# Redesigning a minibinder for a plant globin

The starting design is a 65-residue minibinder, two helices joined by a short loop, and the predictions cannot place it reliably on its target. That target is a globin domain-containing protein from the mimosoid clade of legumes. All structures and outcomes here are computed; none comes from an assay.

Target sequence: MAGLSDKEVALVKSSWEDLTKNFPEYSFYFFTQLVQIAPPVKDLFPFLKGSSEVPKNNPQLEAQALKVFKLTFEFAIGGPIADPTLKQLSSVHVQKGVVEAHFEVVKEALLKTVKEAAGAKWSEDLNIAWAKTYDGVAVAIKNGMKAI

Starting binder: PSKEEIRREMRRAVREYERAMRIVERKMRESPGDEEAQRRYRKKKIYLAFRFSIRMNRLFEELRQ

This is the structural model for those sequences.
């Protein structure tokens, strides 16, 4: 469990519906925020290399964003990440050279995207709920990375 | 390069990254309340992290060859 109250879980579920109604747009927004926060991220993703602009309607971009958002959402509602999945995620993160600052940048972009999707429904409680959940995912992955 | 040479470069990359990051973090601790310095050092941490990741990605791809 991500340690969320029933109220926080309900907020995350509602914002998930907002995100999924137009996920191509929000995945584009997410990567736009990532590049603004950390321009060198463009060198880590093939679909971002060689261009100054984040591509619209790009299936690889959408799939990558979905991995982050879906993992976080499922952690919020479904509890702990299964051990085999966590081992695989941790191994990939070691292989990609992921460190603390990467988790912080992704968190910032994720929260901005949740805010954009929620619009007038956004609240500090919603922001806290997603932040707590993401922090839990990040801690689980970082702990798994230490065991490798 | 041999696989052993690639692994040696990976270990060097880790050491260099950790050393550079410790220096930046120490400077941040030595400048509490200096908002401009904190912003500058945060940008440096981000840059170091992504430069490290780019180097490690390249080295891991070489290992697969």
């Amino acid at each position: 469990m991500a340690g969320l109250s029933d109220k926080e879980v309900a907020l995350v579920k509602s914002s998930w519906e907002d995100l999924t109604k137009n996920f191509p747009e929000y995945s584009f927004y997410f990567f736009t925020q990532l590049v603004q926060i950390a321009p060198p991220v463009k060198d880590l993703f093939p679909f971002l290399k060689g261009s100054s602009e984040v591509p619209k309607n790009n299936p690889q971009l959408e799939a990558q964003a979905l991995k982050v958002f879906k993992l976080t959402f499922e952690f919020a509602i479904g509890g702990p990440i299964a051990d085999p999945t966590l081992k695989q995620l941790s191994s990939v993160h070691v292989q990609k050279g992921v460190v603390e600052a990467h988790f912080e940048v992704v968190k910032e972009a994720l929260l901005k995207t949740v805010k954009e999707a929620a619009g007038a429904k956004w609240s500090e409680d919603l922001n806290i709920a997603w932040a707590k959940t993401y922090d839990g995912v990040a801690v689980a992955i970082k702990n798994g990375m230490k065991a490798i | 390069p041999s696989k052993e040479e690639i692994r040696r470069e990976m270990r060097r990359a880790v050491r260099e990254y950790e050393r550079a990051m410790r220096i930046v973090e120490r400077k941040m601790r030595e400048s509490p309340g200096d908002e401009e310095a904190q912003r500058r050092y945060r940008k440096k941490k981000i840059y170091l992290a992504f430069r490290f990741s780019i180097r490690m990605n390249r080295l891991f791809e070489e290992l697969r060859q």

Each round mutates the parent, meaning the best design so far, and compares the result with it. Target residues are always labelled as such, and all others belong to the binder.

## Round 1

Problem: Do E36→A and F60→Y improve recognition of the target?

Solution: No, predicted recognition worsens, and the parent stays. Both positions lie in the second helix, where one loses a negative charge and the other gains a hydroxyl on its ring. Neither design has a dependable placement, so contacts cannot explain the decline.

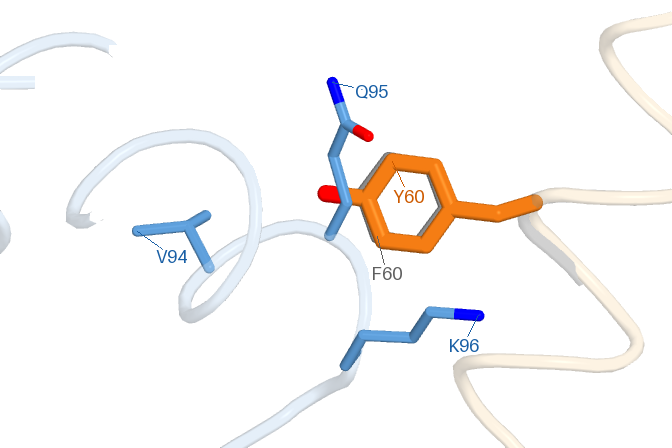
F60→Y beside target V94, Q95 and K96, with the old side chain gray, the new one orange and target residues blue. The close-ups each come from a single predicted structure, whose polar contacts are dashed; only those that persist from model to model count as bonds in the text.

## Round 2

Problem: Is it true that E18→N, I46→G and N57→P would leave binding unaffected?

Solution: No, binding is predicted to drop, and the mutations are discarded. The first helix loses a charge, while the second receives a flexible glycine and a proline, which cannot donate a backbone hydrogen bond. Both tend to destabilize helices, a plausible cause, though there are no reliable contacts to check.

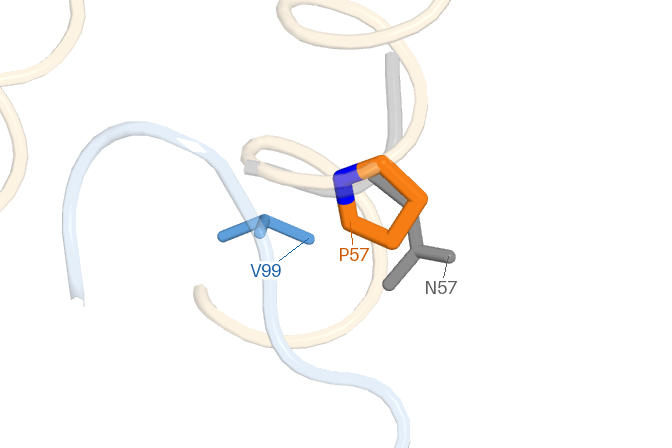
N57→P near target V99, with the parent superimposed on the variant's pose.

## Round 3

Problem: Rate I46→F with F50→L: helps, hurts, or neutral?

Solution: The pair hurts predicted binding and is dropped. In effect, it moves an aromatic ring one turn earlier along the second helix. The binder still finds no settled position, but the result suggests that where a hydrophobic shape sits matters.

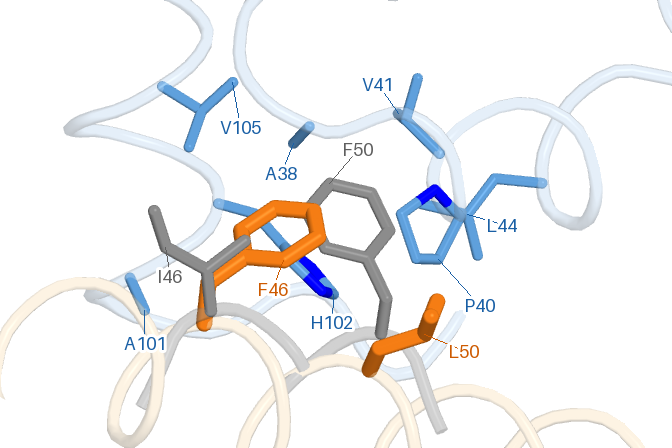
I46→F and F50→L among target A38, P40, V41, L44, H102 and V105.

## Round 4

Problem: With F50→M alone, would the binder hold the target more firmly?

Solution: No, less firmly, according to the prediction, so F50 stays. Methionine is also hydrophobic, but it is flexible and lacks a flat ring. This lone mutation shows a preference for phenylalanine here, although neither design docks clearly enough to show why.

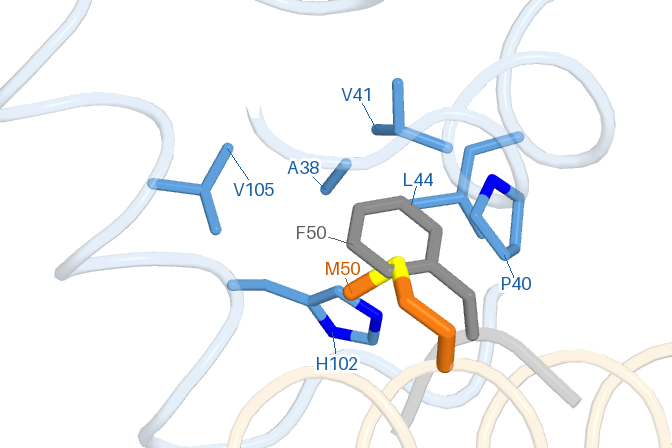
F50→M with target A38, P40, V41, L44, H102 and V105.

## Round 5

Problem: Would the binder bind better or worse after Y47→D and N57→T?

Solution: Better, as computed, and this variant becomes the parent. For the first time the binder takes a well-defined position, with its second helix against the target. Yet both new residues on that helix are peripheral: D47 only grazes target P40, and T57 brushes target Q95 and K96.

Such light contacts do not explain the gain. Removing the bulky tyrosine may let the helix settle, but neither mutation is tested alone.

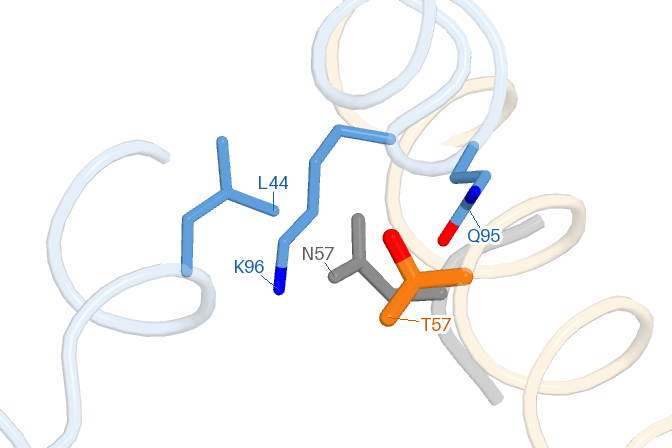
N57→T with target L44, Q95 and K96.

## Round 6

Problem: What verdict would you give F50→Q with R64→L?

Solution: Strongly unfavourable; predicted binding falls steeply, and the parent stands. In the parent, F50 nestles against target A38, P40, V41, L44 and H102, a largely nonpolar patch, while R64, at the end of the same helix, hydrogen-bonds to target Q95.

The variant loses its defined placement. Glutamine is probably too polar for that patch, and leucine's side chain cannot form hydrogen bonds, so either change could contribute.

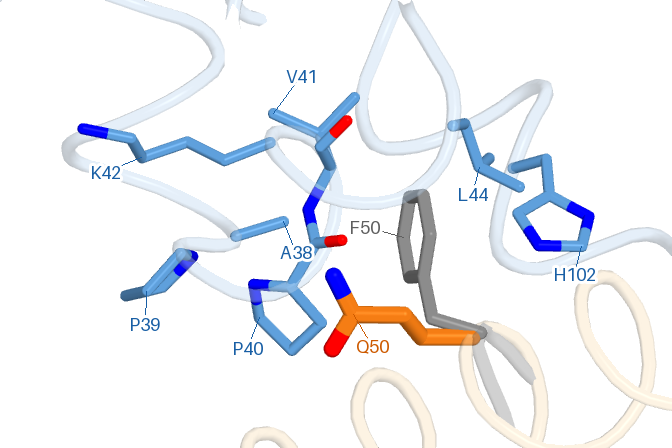
F50→Q, overlaid on the parent's pose, near target A38, P40, V41, L44 and H102.

## Round 7

Problem: Do F50→Y, M56→K and F60→Y confer better recognition of the target?

Solution: No, predicted recognition is far worse, and none is kept. Further along the helix from F50, the parent's M56 rests on target G97, and F60 lies against target V94 and Q95. The mutations add a hydroxyl or a charge to each of these nonpolar side chains, and the docking becomes uncertain. Burying polar groups without partners may be the cost, but the three effects cannot be separated.

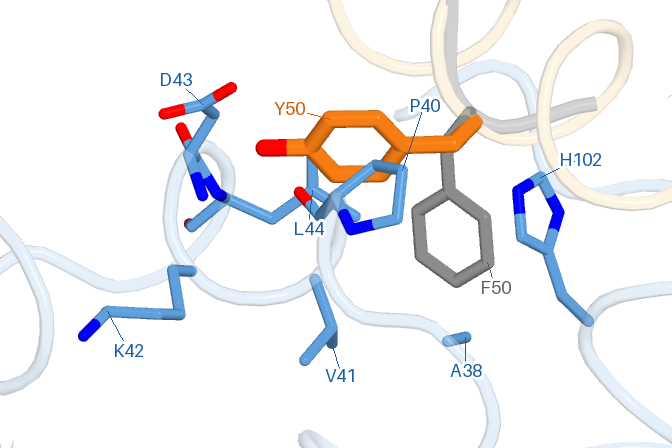
F50→Y, overlaid on the parent's pose, near target A38, P40, V41, D43, L44 and H102.

## Round 8

Problem: Is it true that K45→S and F50→R would leave binding as it is?

Solution: No, binding is expected to drop sharply, so the parent remains. K45, in the second helix, only skims target A101, which makes the well-packed F50 the likelier loss. Arginine would bring a charge into the nonpolar patch, and the variant has no reliable binding position.

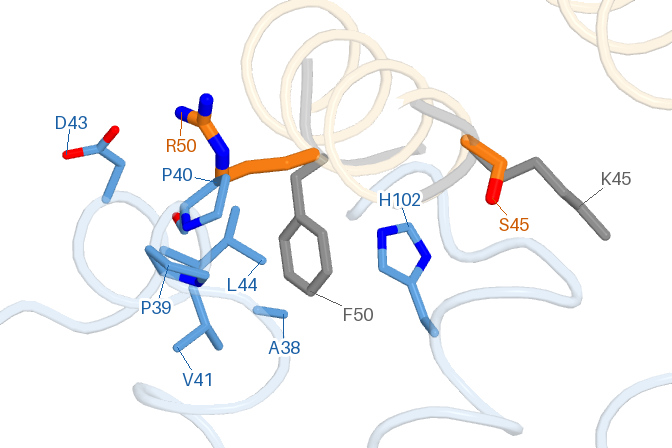
F50→R and K45→S, overlaid on the parent's pose, with target A38, P40, V41, D43, L44 and H102.

## Round 9

Problem: Rate Y17→R, M56→N and F60→T together: do they help, hurt, or make no difference?

Solution: They hurt modelled binding and are set aside. In the parent, Y17 reaches from the first helix to target V99, M56 covers target G97, and F60 meets target V94 and Q95. With a charged residue and two shorter polar ones in their place, the pose is no longer clear. Lost packing along this stretch of the target is a reasonable inference.

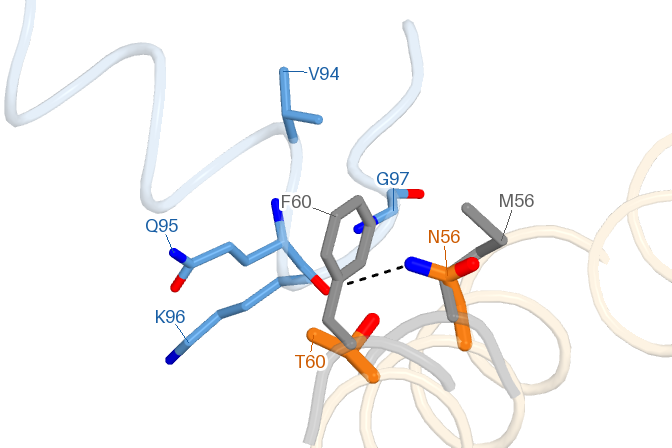
M56→N and F60→T beside target V94, Q95, K96 and G97.

## Round 10

Problem: Would the binder grip the target more firmly with M21→V?

Solution: Yes, the predicted grip is firmer, and V21 is carried forward. This first-helix position makes no lasting contact with the target as either methionine or valine, so the interface offers no direct explanation. The shorter, branched side chain might adjust how the binder's helices fit together.

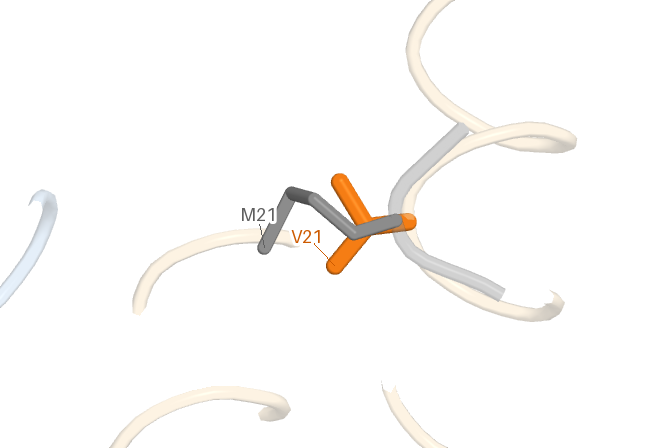
M21→V, with no target residue near enough to draw.

## Round 11

Problem: Is binding better or worse after F50→H and S53→D?

Solution: Much worse in the prediction, and both mutations are rejected. The parent's F50 fills the nonpolar patch, and S53, one turn along, hydrogen-bonds to the backbone of target K96. The variant cannot be placed with confidence. Histidine keeps a ring but is smaller and more polar, and aspartate swaps a hydroxyl for a negative charge, so both contacts may suffer.

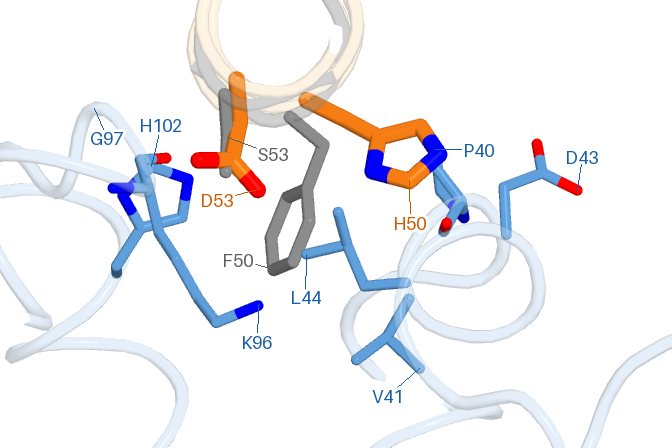
F50→H and S53→D, overlaid on the parent's pose, with target P40, V41, L44, K96, G97 and H102.

## Round 12

Problem: What is your verdict on V14→K with I54→Y?

Solution: Favourable; computed binding goes up, and both join the parent. Position 14, in the first helix, has no consistent target contact before or after. In the second helix, I54 packs against target D43 and L44, whereas Y54 merely grazes target L44.

Other contacts shift too. S53 trades its hydrogen bond to the backbone of target K96 for one to target H102, A49 stops packing against target H102, and F60 loses target V94. The gain may reflect this reseating, but it cannot be assigned to either mutation.

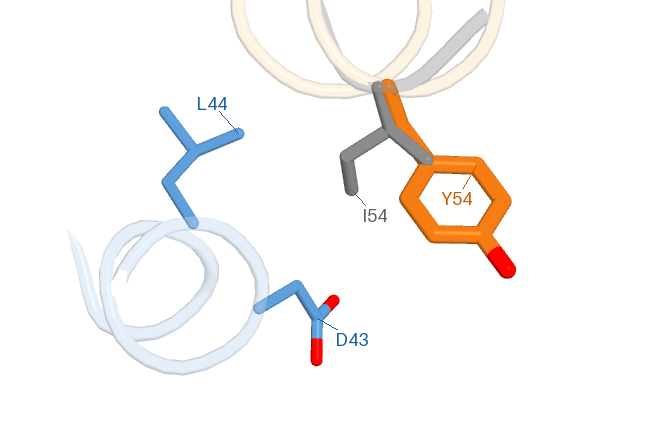
I54→Y beside target D43 and L44.

## Round 13

Problem: Do Y17→F, A49→Q and F60→M improve recognition?

Solution: No, predicted recognition worsens greatly, and the parent is retained. There, Y17 leans on target V99, F60 leans on target Q95, and the backbone of A49 hydrogen-bonds to target H102. The variant has no trustworthy pose. A backbone bond implies a close approach, so glutamine may be too large at position 49, though the missing hydroxyl at 17 or ring at 60 could also matter.

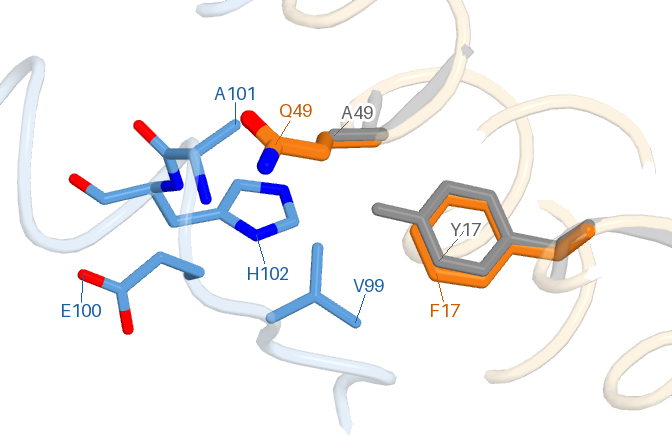
A49→Q and Y17→F, overlaid on the parent's pose, near target V99, E100, A101 and H102.

## Round 14

Problem: Is it true that T57→N and F60→Y would leave binding unaffected?

Solution: Yes, predicted binding is essentially unchanged, so the parent stays. Where T57 only brushes target Q95 and K96, N57 packs against target K96 and hydrogen-bonds to its backbone. Y60 keeps the packing on target Q95 and adds a hydrogen bond to it, and both Y60 and M56 now touch target K96.

The extra contacts bring no clear benefit, perhaps because the new hydrogen bonds only replace bonds to water.

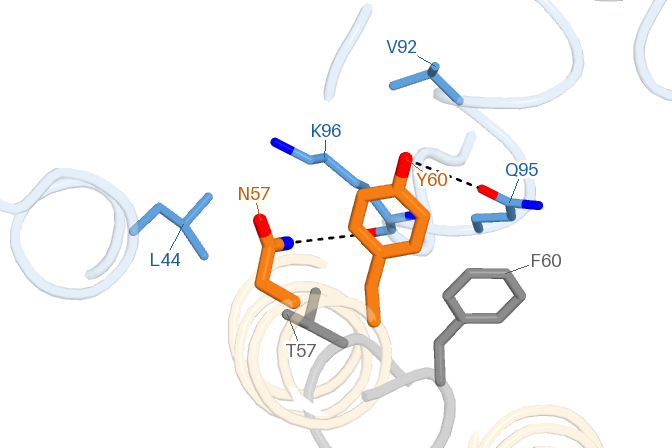
F60→Y and T57→N with target L44, V92, Q95 and K96.

## Round 15

Problem: Rate S31→N, Y54→K and F60→N: helps, hurts, or neutral?

Solution: The set helps predicted binding and gives a new parent. Position 31, in the connecting loop, makes no steady contact either way. Y54 grazes target L44, while K54 also lightly touches target D43, whose negative charge may suit it. N60 still packs against target Q95, as F60 does, and adds a hydrogen bond to that residue's backbone.

Charge complementarity and the new bond are both plausible reasons, but no variant isolates either.

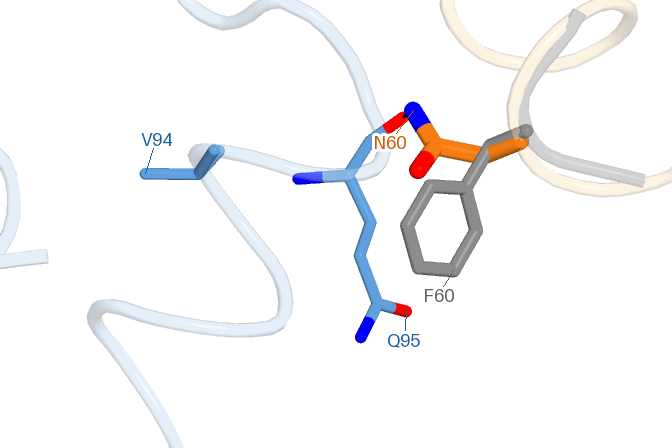
F60→N beside target V94 and Q95.

## Round 16

Problem: With V24→A, F52→Y and N60→Y, would the binder hold on more firmly?

Solution: No, it is predicted to hold about as firmly as before, and the parent is kept. Position 24, in the first helix, has no persistent target contact in either form. Y52 lies on target G97 and V99 just as F52 does. Y60 packs against target V94 as well as Q95 but gives up the backbone hydrogen bond, and S53 loses its bond to target H102. The added packing and lost bonds may roughly cancel.

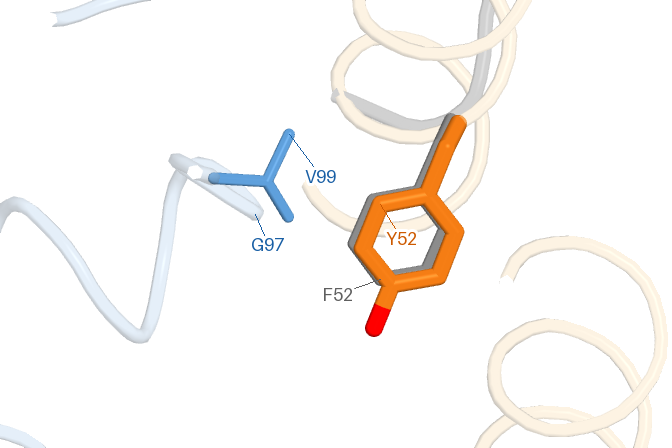
F52→Y beside target G97 and V99.

## The final design and what the target wants

The best design comes from round 15. It is predicted to bind far better than the start, with a confidently modelled interface. Its net mutations are V14→K, M21→V, S31→N, Y47→D, I54→K, N57→T and F60→N.

Final binder: PSKEEIRREMRRAKREYERAVRIVERKMRENPGDEEAQRRYRKKKIDLAFRFSKRMTRLNEELRQ

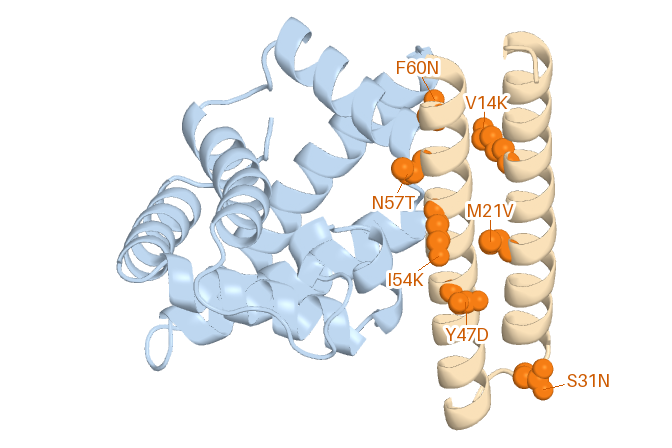
The whole final complex, with the target pale blue, the binder pale orange and side chains that differ from the start as orange spheres.

The predictions favour an interface carried by the second helix and anchored by phenylalanine at position 50, against target A38, P40, V41, L44 and H102. Every variant that replaces it fares worse, although only methionine is tested alone. Nearby, I46 extends the nonpolar contact over target A38 and V105, and R42, never varied, forms a salt bridge with target E108.

Over the target loop bearing G97 and V99, the favoured designs keep large, mostly nonpolar side chains: Y17, F52 and M56. Beside target H102 they keep small ones, with A49 hydrogen-bonding through its backbone and S53 supplying another bond. Position 60 is more permissive, since phenylalanine, tyrosine and asparagine can each pack against target Q95. Positions 47 and 54, at the rim, accept charged residues, and valine at 21 helps without any steady target contact.

The predictions argue against polar or charged replacements at 50 and 56, a bulky residue at 49, an acid at 53, and glycine or proline within the second helix, though each of these cautions rests on mutations made in combination. Above all, they favour preserving the nonpolar anchor while adjusting the residues around it.